Q: An arginine on one helix of the target, a GAF domain-containing protein from Pseudoalteromonas, meets both helices of a 69-residue minibinder.

Target: MGNITNLTIQLSKPTLSVSAKLKIICKAIKQLVPSADRVSLWAFTEQKSEIFCLMCLNEANEFEFGQILKKNQFTPYFDYILQNRILNAGDARTHTVTQCFTDSYFEPLNIHSLLDLIFHYDFVPTGVICCEHTEQAIEWQESDITALQRIASLTTLFFAKDIAEIGLSQSELTAALNQP

Starting binder: NKEKEIKIIQSIQILIALLKLIELALSDLKRYIEEGKENSEEFKEIKKELKDNIKEFNKIKKELKKELQ

Computed backbone of the complex, before any changes:
Amino acid sequence: MGNITNLTIQLSKPTLSVSAKLKIICKAIKQLVPSADRVSLWAFTEQKSEIFCLMCLNEANEFEFGQILKKNQFTPYFDYILQNRILNAGDARTHTVTQCFTDSYFEPLNIHSLLDLIFHYDFVPTGVICCEHTEQAIEWQESDITALQRIASLTTLFFAKDIAEIGLSQSELTAALNQP
Amino acid sequence: NKEKEIKIIQSIQILIALLKLIELALSDLKRYIEEGKENSEEFKEIKKELKDNIKEFNKIKKELKKELQ
């Protein structure tokens, strides 16, 4: 039974908190995208002027959440992800869409490559699945993109509605994410 | 009872997700053929994914059918 099939079964369990679902998804991404040193899921908040980190499995295999990235600081990136479904930035520090992250986001975290897949609910951009590679720029493989497309579809089916309907305030998201 | 209703809803949700994964796999296989990539390792992996998802779909479908009787 393949990893995606197993993920579908895990996510269907009725007793899983939002936090538990997000952790399961982050682990699945890291297994299916071996070049992803960091994996994260983000929600659009504040009328799509921000993205809020719902969950991140970092390079130390620790879970984090709550980071905010703002459109007024990263405008070319936001303009792109509000209009496109995939962002493949092998050399993210020079890519025209992602180079705006270099000084304040990529350098402190040693990030060089980014692969984003934007998922929607009811035809509206709702969130981002993000893979990042540290230390050096790499080329994302076709299998990486395929895996993210599968995971984005499962994310939409299982909990994008929940994310879209929580009210999307930072305090409400933080409270939901602190549930075990 | 309520517990049986939860199991039925769960099974339906799994079947819907598997149908979406089957659709995506078929769409990718078609695209690979159109691009001349049918000998690639990615194509073989997607074929295996499709087979696994269909097998699981049939399993859950049988279980749901019993629950609805």

What surrounds that arginine?

A: Target Arg150 forms salt bridges with binder Asp28 and Glu49, while binder Leu21 and Leu24 lie against it. All structures and binding effects here are computed predictions that experiments would have to confirm.

Q: What does the binder change Gln13→Met/Glu49→Gln do?

A: It is expected to hurt badly. Binder Gln13 originally rests on target Phe158, and a neutral Gln49 cannot keep the salt bridge to target Arg150. The variant has no reliable pose, so blaming the lost charge is only an inference.

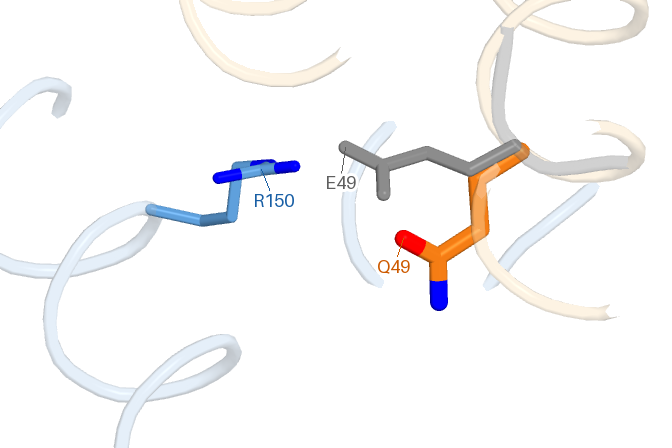
Glu49→Gln is overlaid on the earlier pose near target Arg150, with the old side chain gray, the new one orange and the target blue. These views use one predicted model apiece and draw its polar contacts as dashes; the text follows the consensus of the predictions, so the two can differ.

Q: And Ile14→Gly/Asp52→Glu?

A: This pair should also hurt greatly, leaving the binder's placement uncertain. Glycine removes the side chain lying against target Ser12 and may loosen the first helix. Binder Asp52 only grazes target Met1, Gly2 and Thr5, though lengthening it could matter too.

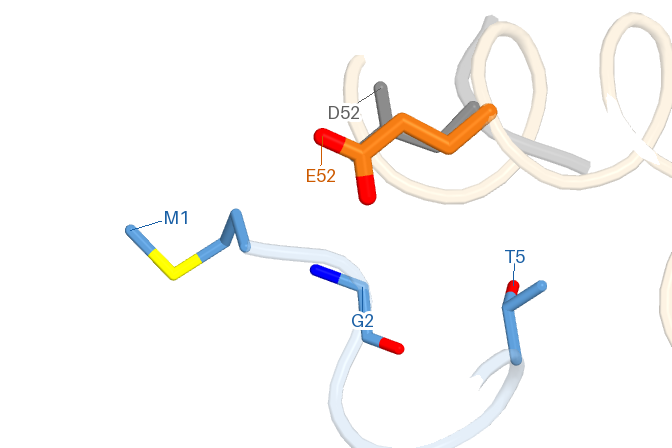
Asp52→Glu is shown with target Met1, Gly2 and Thr5.

Q: What about Arg31→Leu alone?

A: It is expected to hurt. Binder Arg31 forms a salt bridge with target Glu142, whereas leucine finds no lasting contact, probably because it is shorter and uncharged.

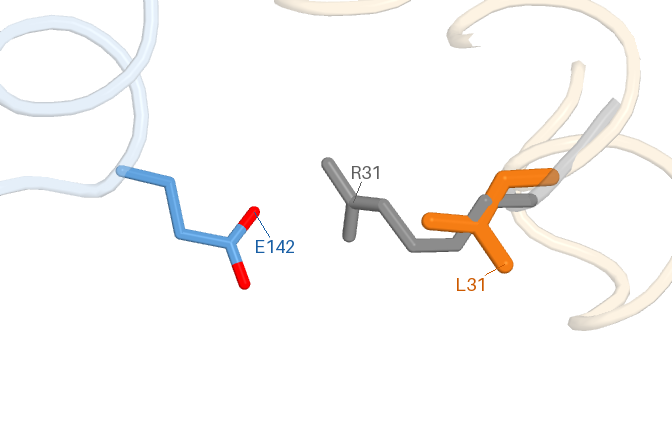
Arg31→Leu appears beside target Glu142.

Q: How does Leu24→Lys/Glu49→Asp fare?

A: It is predicted to hurt severely. Both original side chains touch target Arg150. Lysine may repel that arginine and aspartate may fall short of it, but no dependable pose confirms either idea.

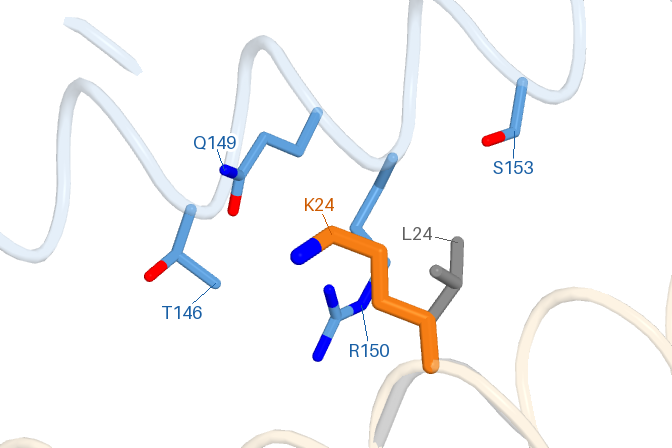
Leu24→Lys is overlaid on the earlier pose near target Thr146, Gln149, Arg150 and Ser153.

Q: And Ile14→His/Leu21→Val?

A: Expect it to hurt a great deal. Binder Leu21 nestles among target Ile4, Arg150 and Leu154, a space valine may underfill. Histidine also puts a polar ring by target Ser12, and the new contacts are unresolved.

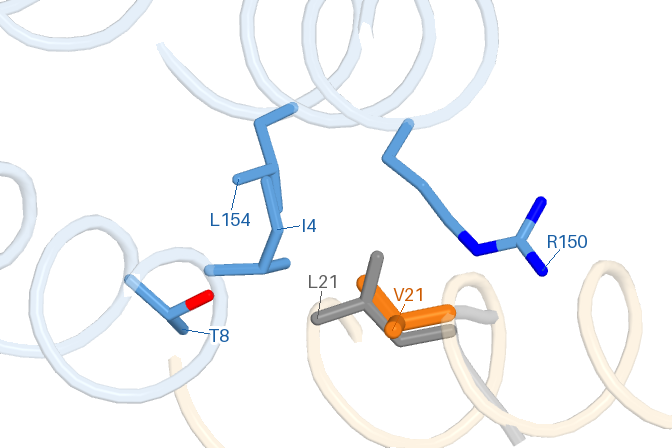
Leu21→Val is overlaid on the earlier pose among target Ile4, Thr8, Arg150 and Leu154.

Q: What follows from Asp28→Gln/Tyr32→Lys?

A: Predicted binding is hurt sharply, and no clear pose emerges. The binder gives up a charge paired with target Arg150 and a ring lying against target Glu142. Either loss could be responsible.

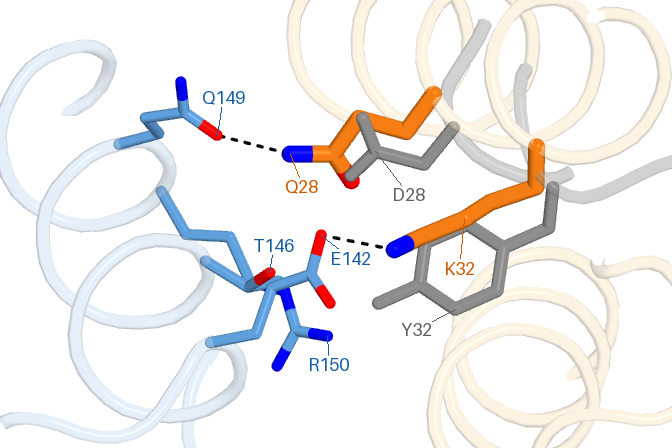
Asp28→Gln/Tyr32→Lys is shown with target Glu142, Thr146, Gln149 and Arg150.

Q: What about Gln13→Ala/Leu21→Asp?

A: That is expected to hurt heavily. Burying a charge beside target Ile4 and Leu154 is probably costly, even with target Arg150 nearby, and alanine trims the side chain touching target Phe158. The variant cannot be placed reliably.

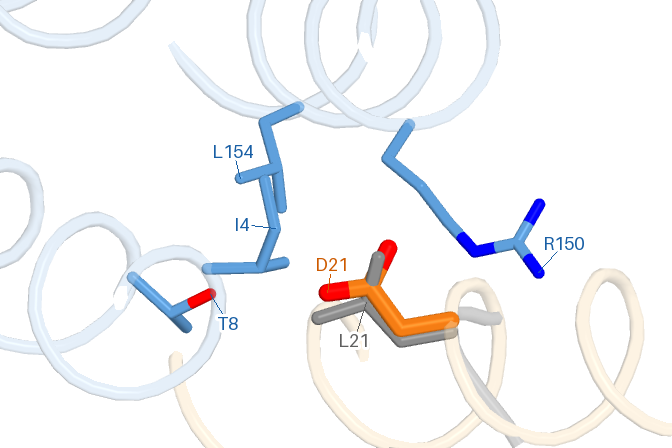
Leu21→Asp is overlaid on the earlier pose among target Ile4, Thr8, Arg150 and Leu154.

Q: And Leu18→Ser/Arg31→Leu?

A: Together they should hurt badly, with no trustworthy pose. Arg31→Leu alone does less harm, which implicates the serine. Binder Leu18 only brushes target Thr5, so its role may be to support the binder's fold.

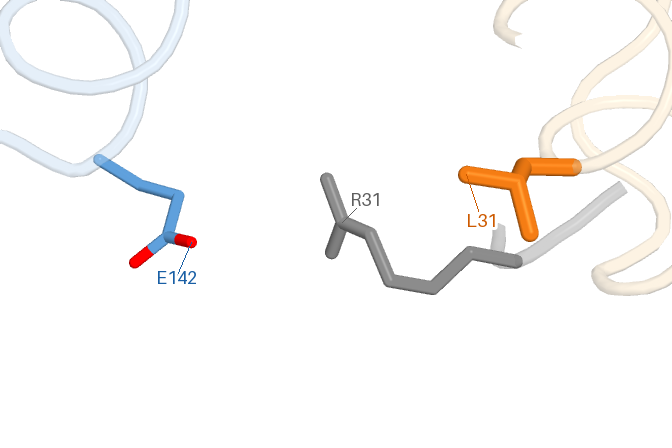
Arg31→Leu is drawn in this variant with target Glu142.

Q: How about Gln10→Asn/Leu21→Phe?

A: These changes are expected to hurt greatly. Asparagine may not reach the backbone of target Ser12, where binder Gln10 makes a hydrogen bond, and phenylalanine may crowd target Ile4 and Leu154. The pose is too uncertain to tell.

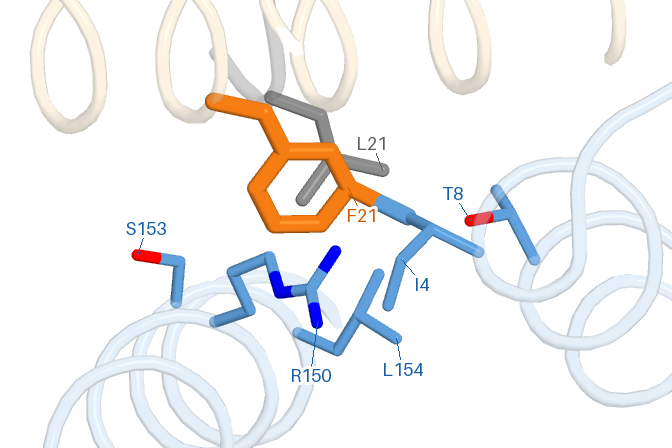
Leu21→Phe appears with target Ile4, Thr8, Arg150, Ser153 and Leu154.

Q: And Ile6→Lys/Asn53→Ser?

A: This is predicted to hurt severely, so the starting design remains the running best. Binder Ile6 rests on target Pro14, and binder Asn53 hydrogen-bonds to target Thr5. A charged replacement and a shorter one may disrupt those contacts, though the variant's placement is unclear.

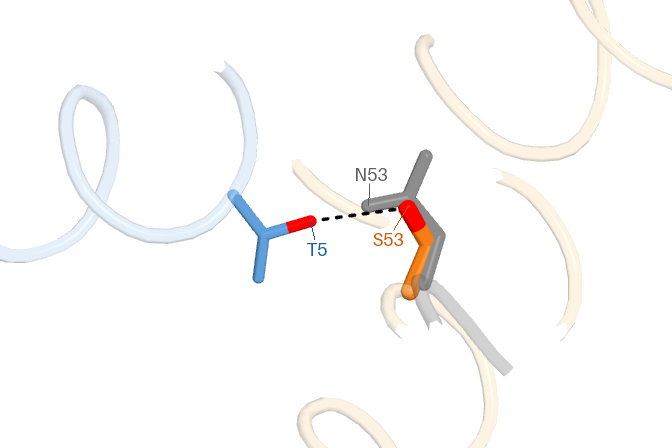
Asn53→Ser is shown beside target Thr5.

Q: What does Glu42→Asn do?

A: It is expected to help, and becomes the running best. Binder Glu42 has no stable contact, while asparagine touches target Ser143 and hydrogen-bonds to target Thr146. A neutral amide may sit more easily near target Glu142, although that residue loses its salt bridge with binder Arg31.

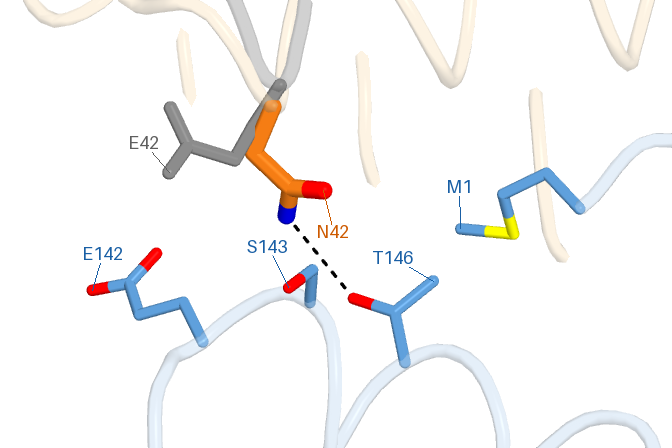
Glu42→Asn is shown with target Met1, Glu142, Ser143 and Thr146.

Q: On that background, what about Gln13→Gly/Asn53→Phe?

A: The pair should help greatly, and both changes carry forward. Binder position 53 trades a hydrogen bond to target Thr5 for packing against target Ile4 and Arg150, plausibly extending the nonpolar patch around binder Leu21. Binder position 13 makes only glancing contact before and after.

Elsewhere, binder Gln10 shifts its hydrogen bond from the backbone of target Ser12 to the side chain and leaves target Pro14, while binder Lys20 leaves target Ser153. Neither change appears alone, so the gain belongs to the pair.

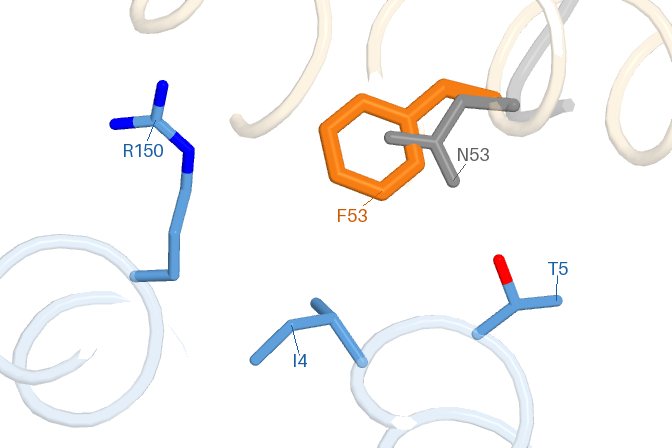
Asn53→Phe appears with target Ile4, Thr5 and Arg150.

Q: And adding Lys37→Arg/Glu56→Asn?

A: That is expected to help, giving a new running best. In the binder's loop, Lys37 only skims target Glu142, but arginine forms a salt bridge there, perhaps through its broader charged tip. Binder Asn56 keeps the contact with target Thr5 and adds target Met1.

Binder Arg31 regains its bridge, and binder Asp52 engages target Met1 and the backbone of target Gly2. Meanwhile binder Asn42 loses its contacts, so the benefit is a net effect that neither change can claim alone.

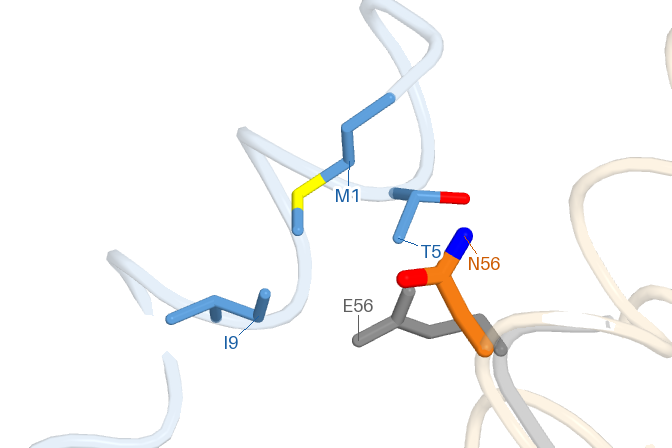
Glu56→Asn is shown with target Met1, Thr5 and Ile9.

Q: What about Lys2→Arg/Ala17→Gly?

A: It is predicted to hurt badly. Binder position 2 has no lasting contact either way, but Ala17 sets its methyl against target Phe158, which glycine hardly reaches. Contacts around target Ser12 rearrange, and binder Glu49 loses packing against target Arg150. Lost nonpolar contact and a floppier helix are plausible causes.

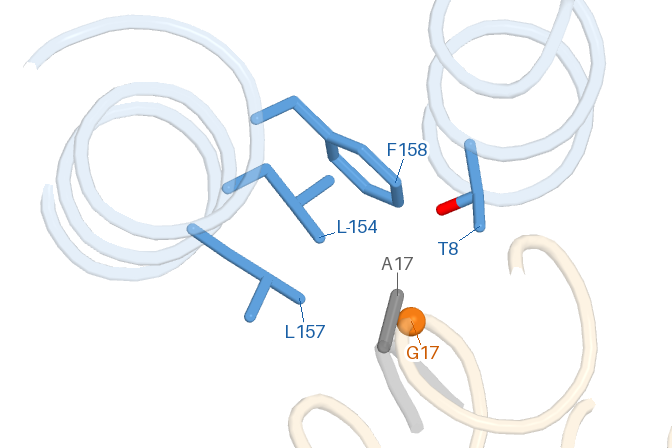
Ala17→Gly appears with target Thr8, Leu154, Leu157 and Phe158.

Q: And Ile6→Met/Ala17→Gly?

A: Again, expect it to hurt greatly. Methionine preserves the contact with target Pro14, while glycine loses the snug fit against target Phe158, and binder Gln10 loses its hydrogen bond to target Ser12. Glycine is the likely culprit because both variants share it, though neither isolates it.

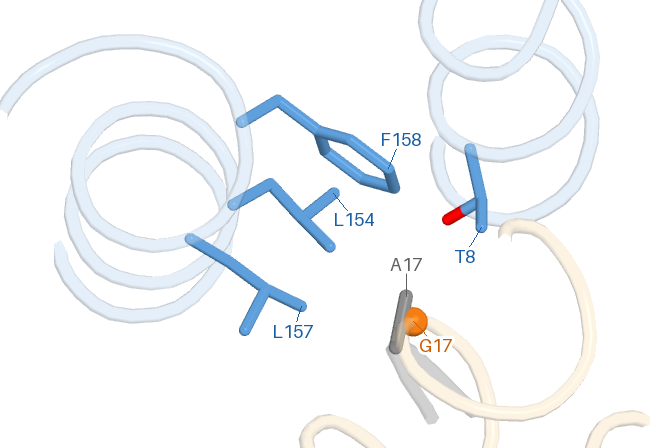
Ala17→Gly is drawn in this variant with target Thr8, Leu154, Leu157 and Phe158.

Q: How does Ser40→Ala/Ile54→Lys fare?

A: It is expected to hurt severely, with no convincing pose. Neither original residue holds a contact with the target, so the interface does not explain this. The binder's own loop or helix packing may suffer.

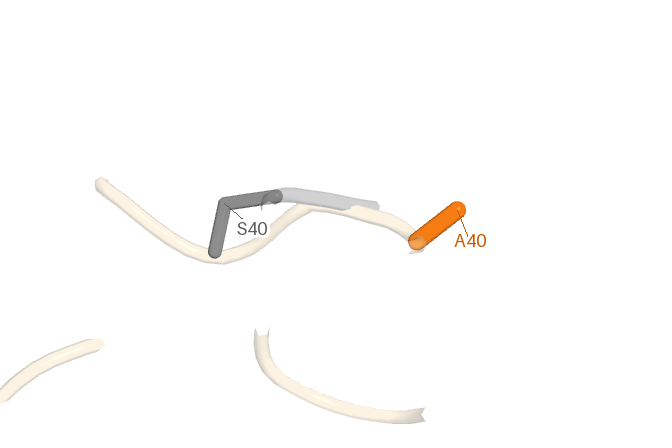
Ser40→Ala is overlaid on the earlier pose, with no target residue close enough to draw.

Q: And Gln10→Phe?

A: The prediction is that it hurts. The ring lies against target Ser12 and Lys13 but cannot make glutamine's hydrogen bond to that serine, and binder Ile6 leaves target Pro14. The new packing apparently does not repay those losses.

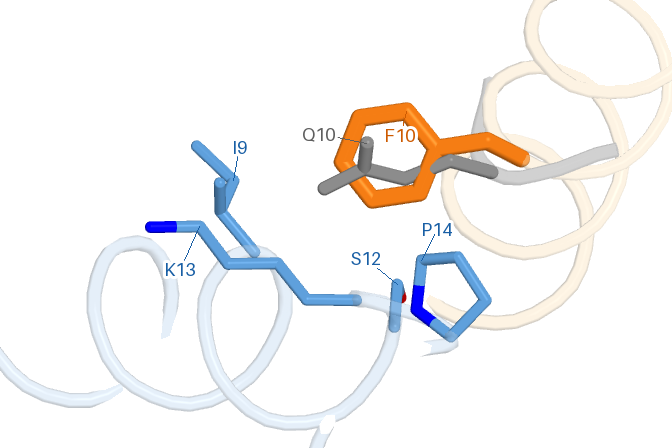
Gln10→Phe is shown with target Ile9, Ser12, Lys13 and Pro14.

Q: Which design is best overall?

A: The one carrying Gln13→Gly/Lys37→Arg/Glu42→Asn/Asn53→Phe/Glu56→Asn. It is predicted to bind far better than the start, and its interface is modelled with confidence.

Its sequence: NKEKEIKIIQSIGILIALLKLIELALSDLKRYIEEGRENSENFKEIKKELKDFIKNFNKIKKELKKELQ

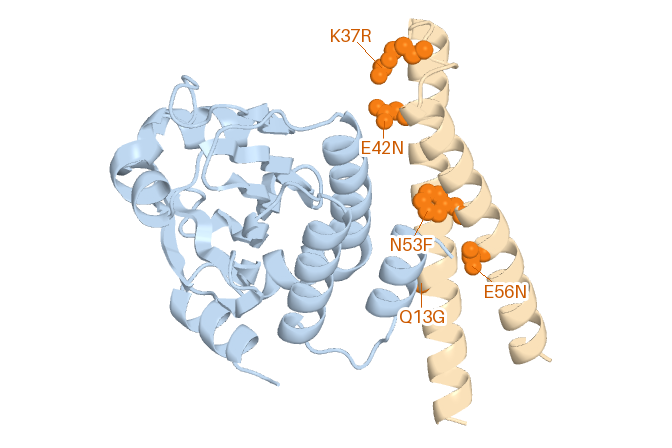
The whole final complex shows the target in pale blue and the binder in pale orange, with side chains that differ from the start as orange spheres.

Q: So what does this target want from a binder?

A: The predictions favor surrounding target Arg150 with acids at binder positions 28 and 49 and leucines at 21 and 24. Nonpolar contacts extend from there: binder Phe53 on target Ile4, binder Ala17 on target Phe158, and binder Ile6 and Ile14 by target Pro14 and Ser12. Polar groups suit the edges, with binder Arg31 and Arg37 facing target Glu142, binder Gln10 hydrogen-bonding to target Ser12, and binder Asp52 and Asn56 meeting the target's N-terminal residues.

They disfavor replacing binder Arg31 with leucine or Gln10 with phenylalanine. Less certainly, since these changes come in pairs, they disfavor neutralizing the acids around target Arg150, resizing or charging binder Leu21, placing glycine at binder position 14 or 17, and making binder Leu18 or Ile54 polar.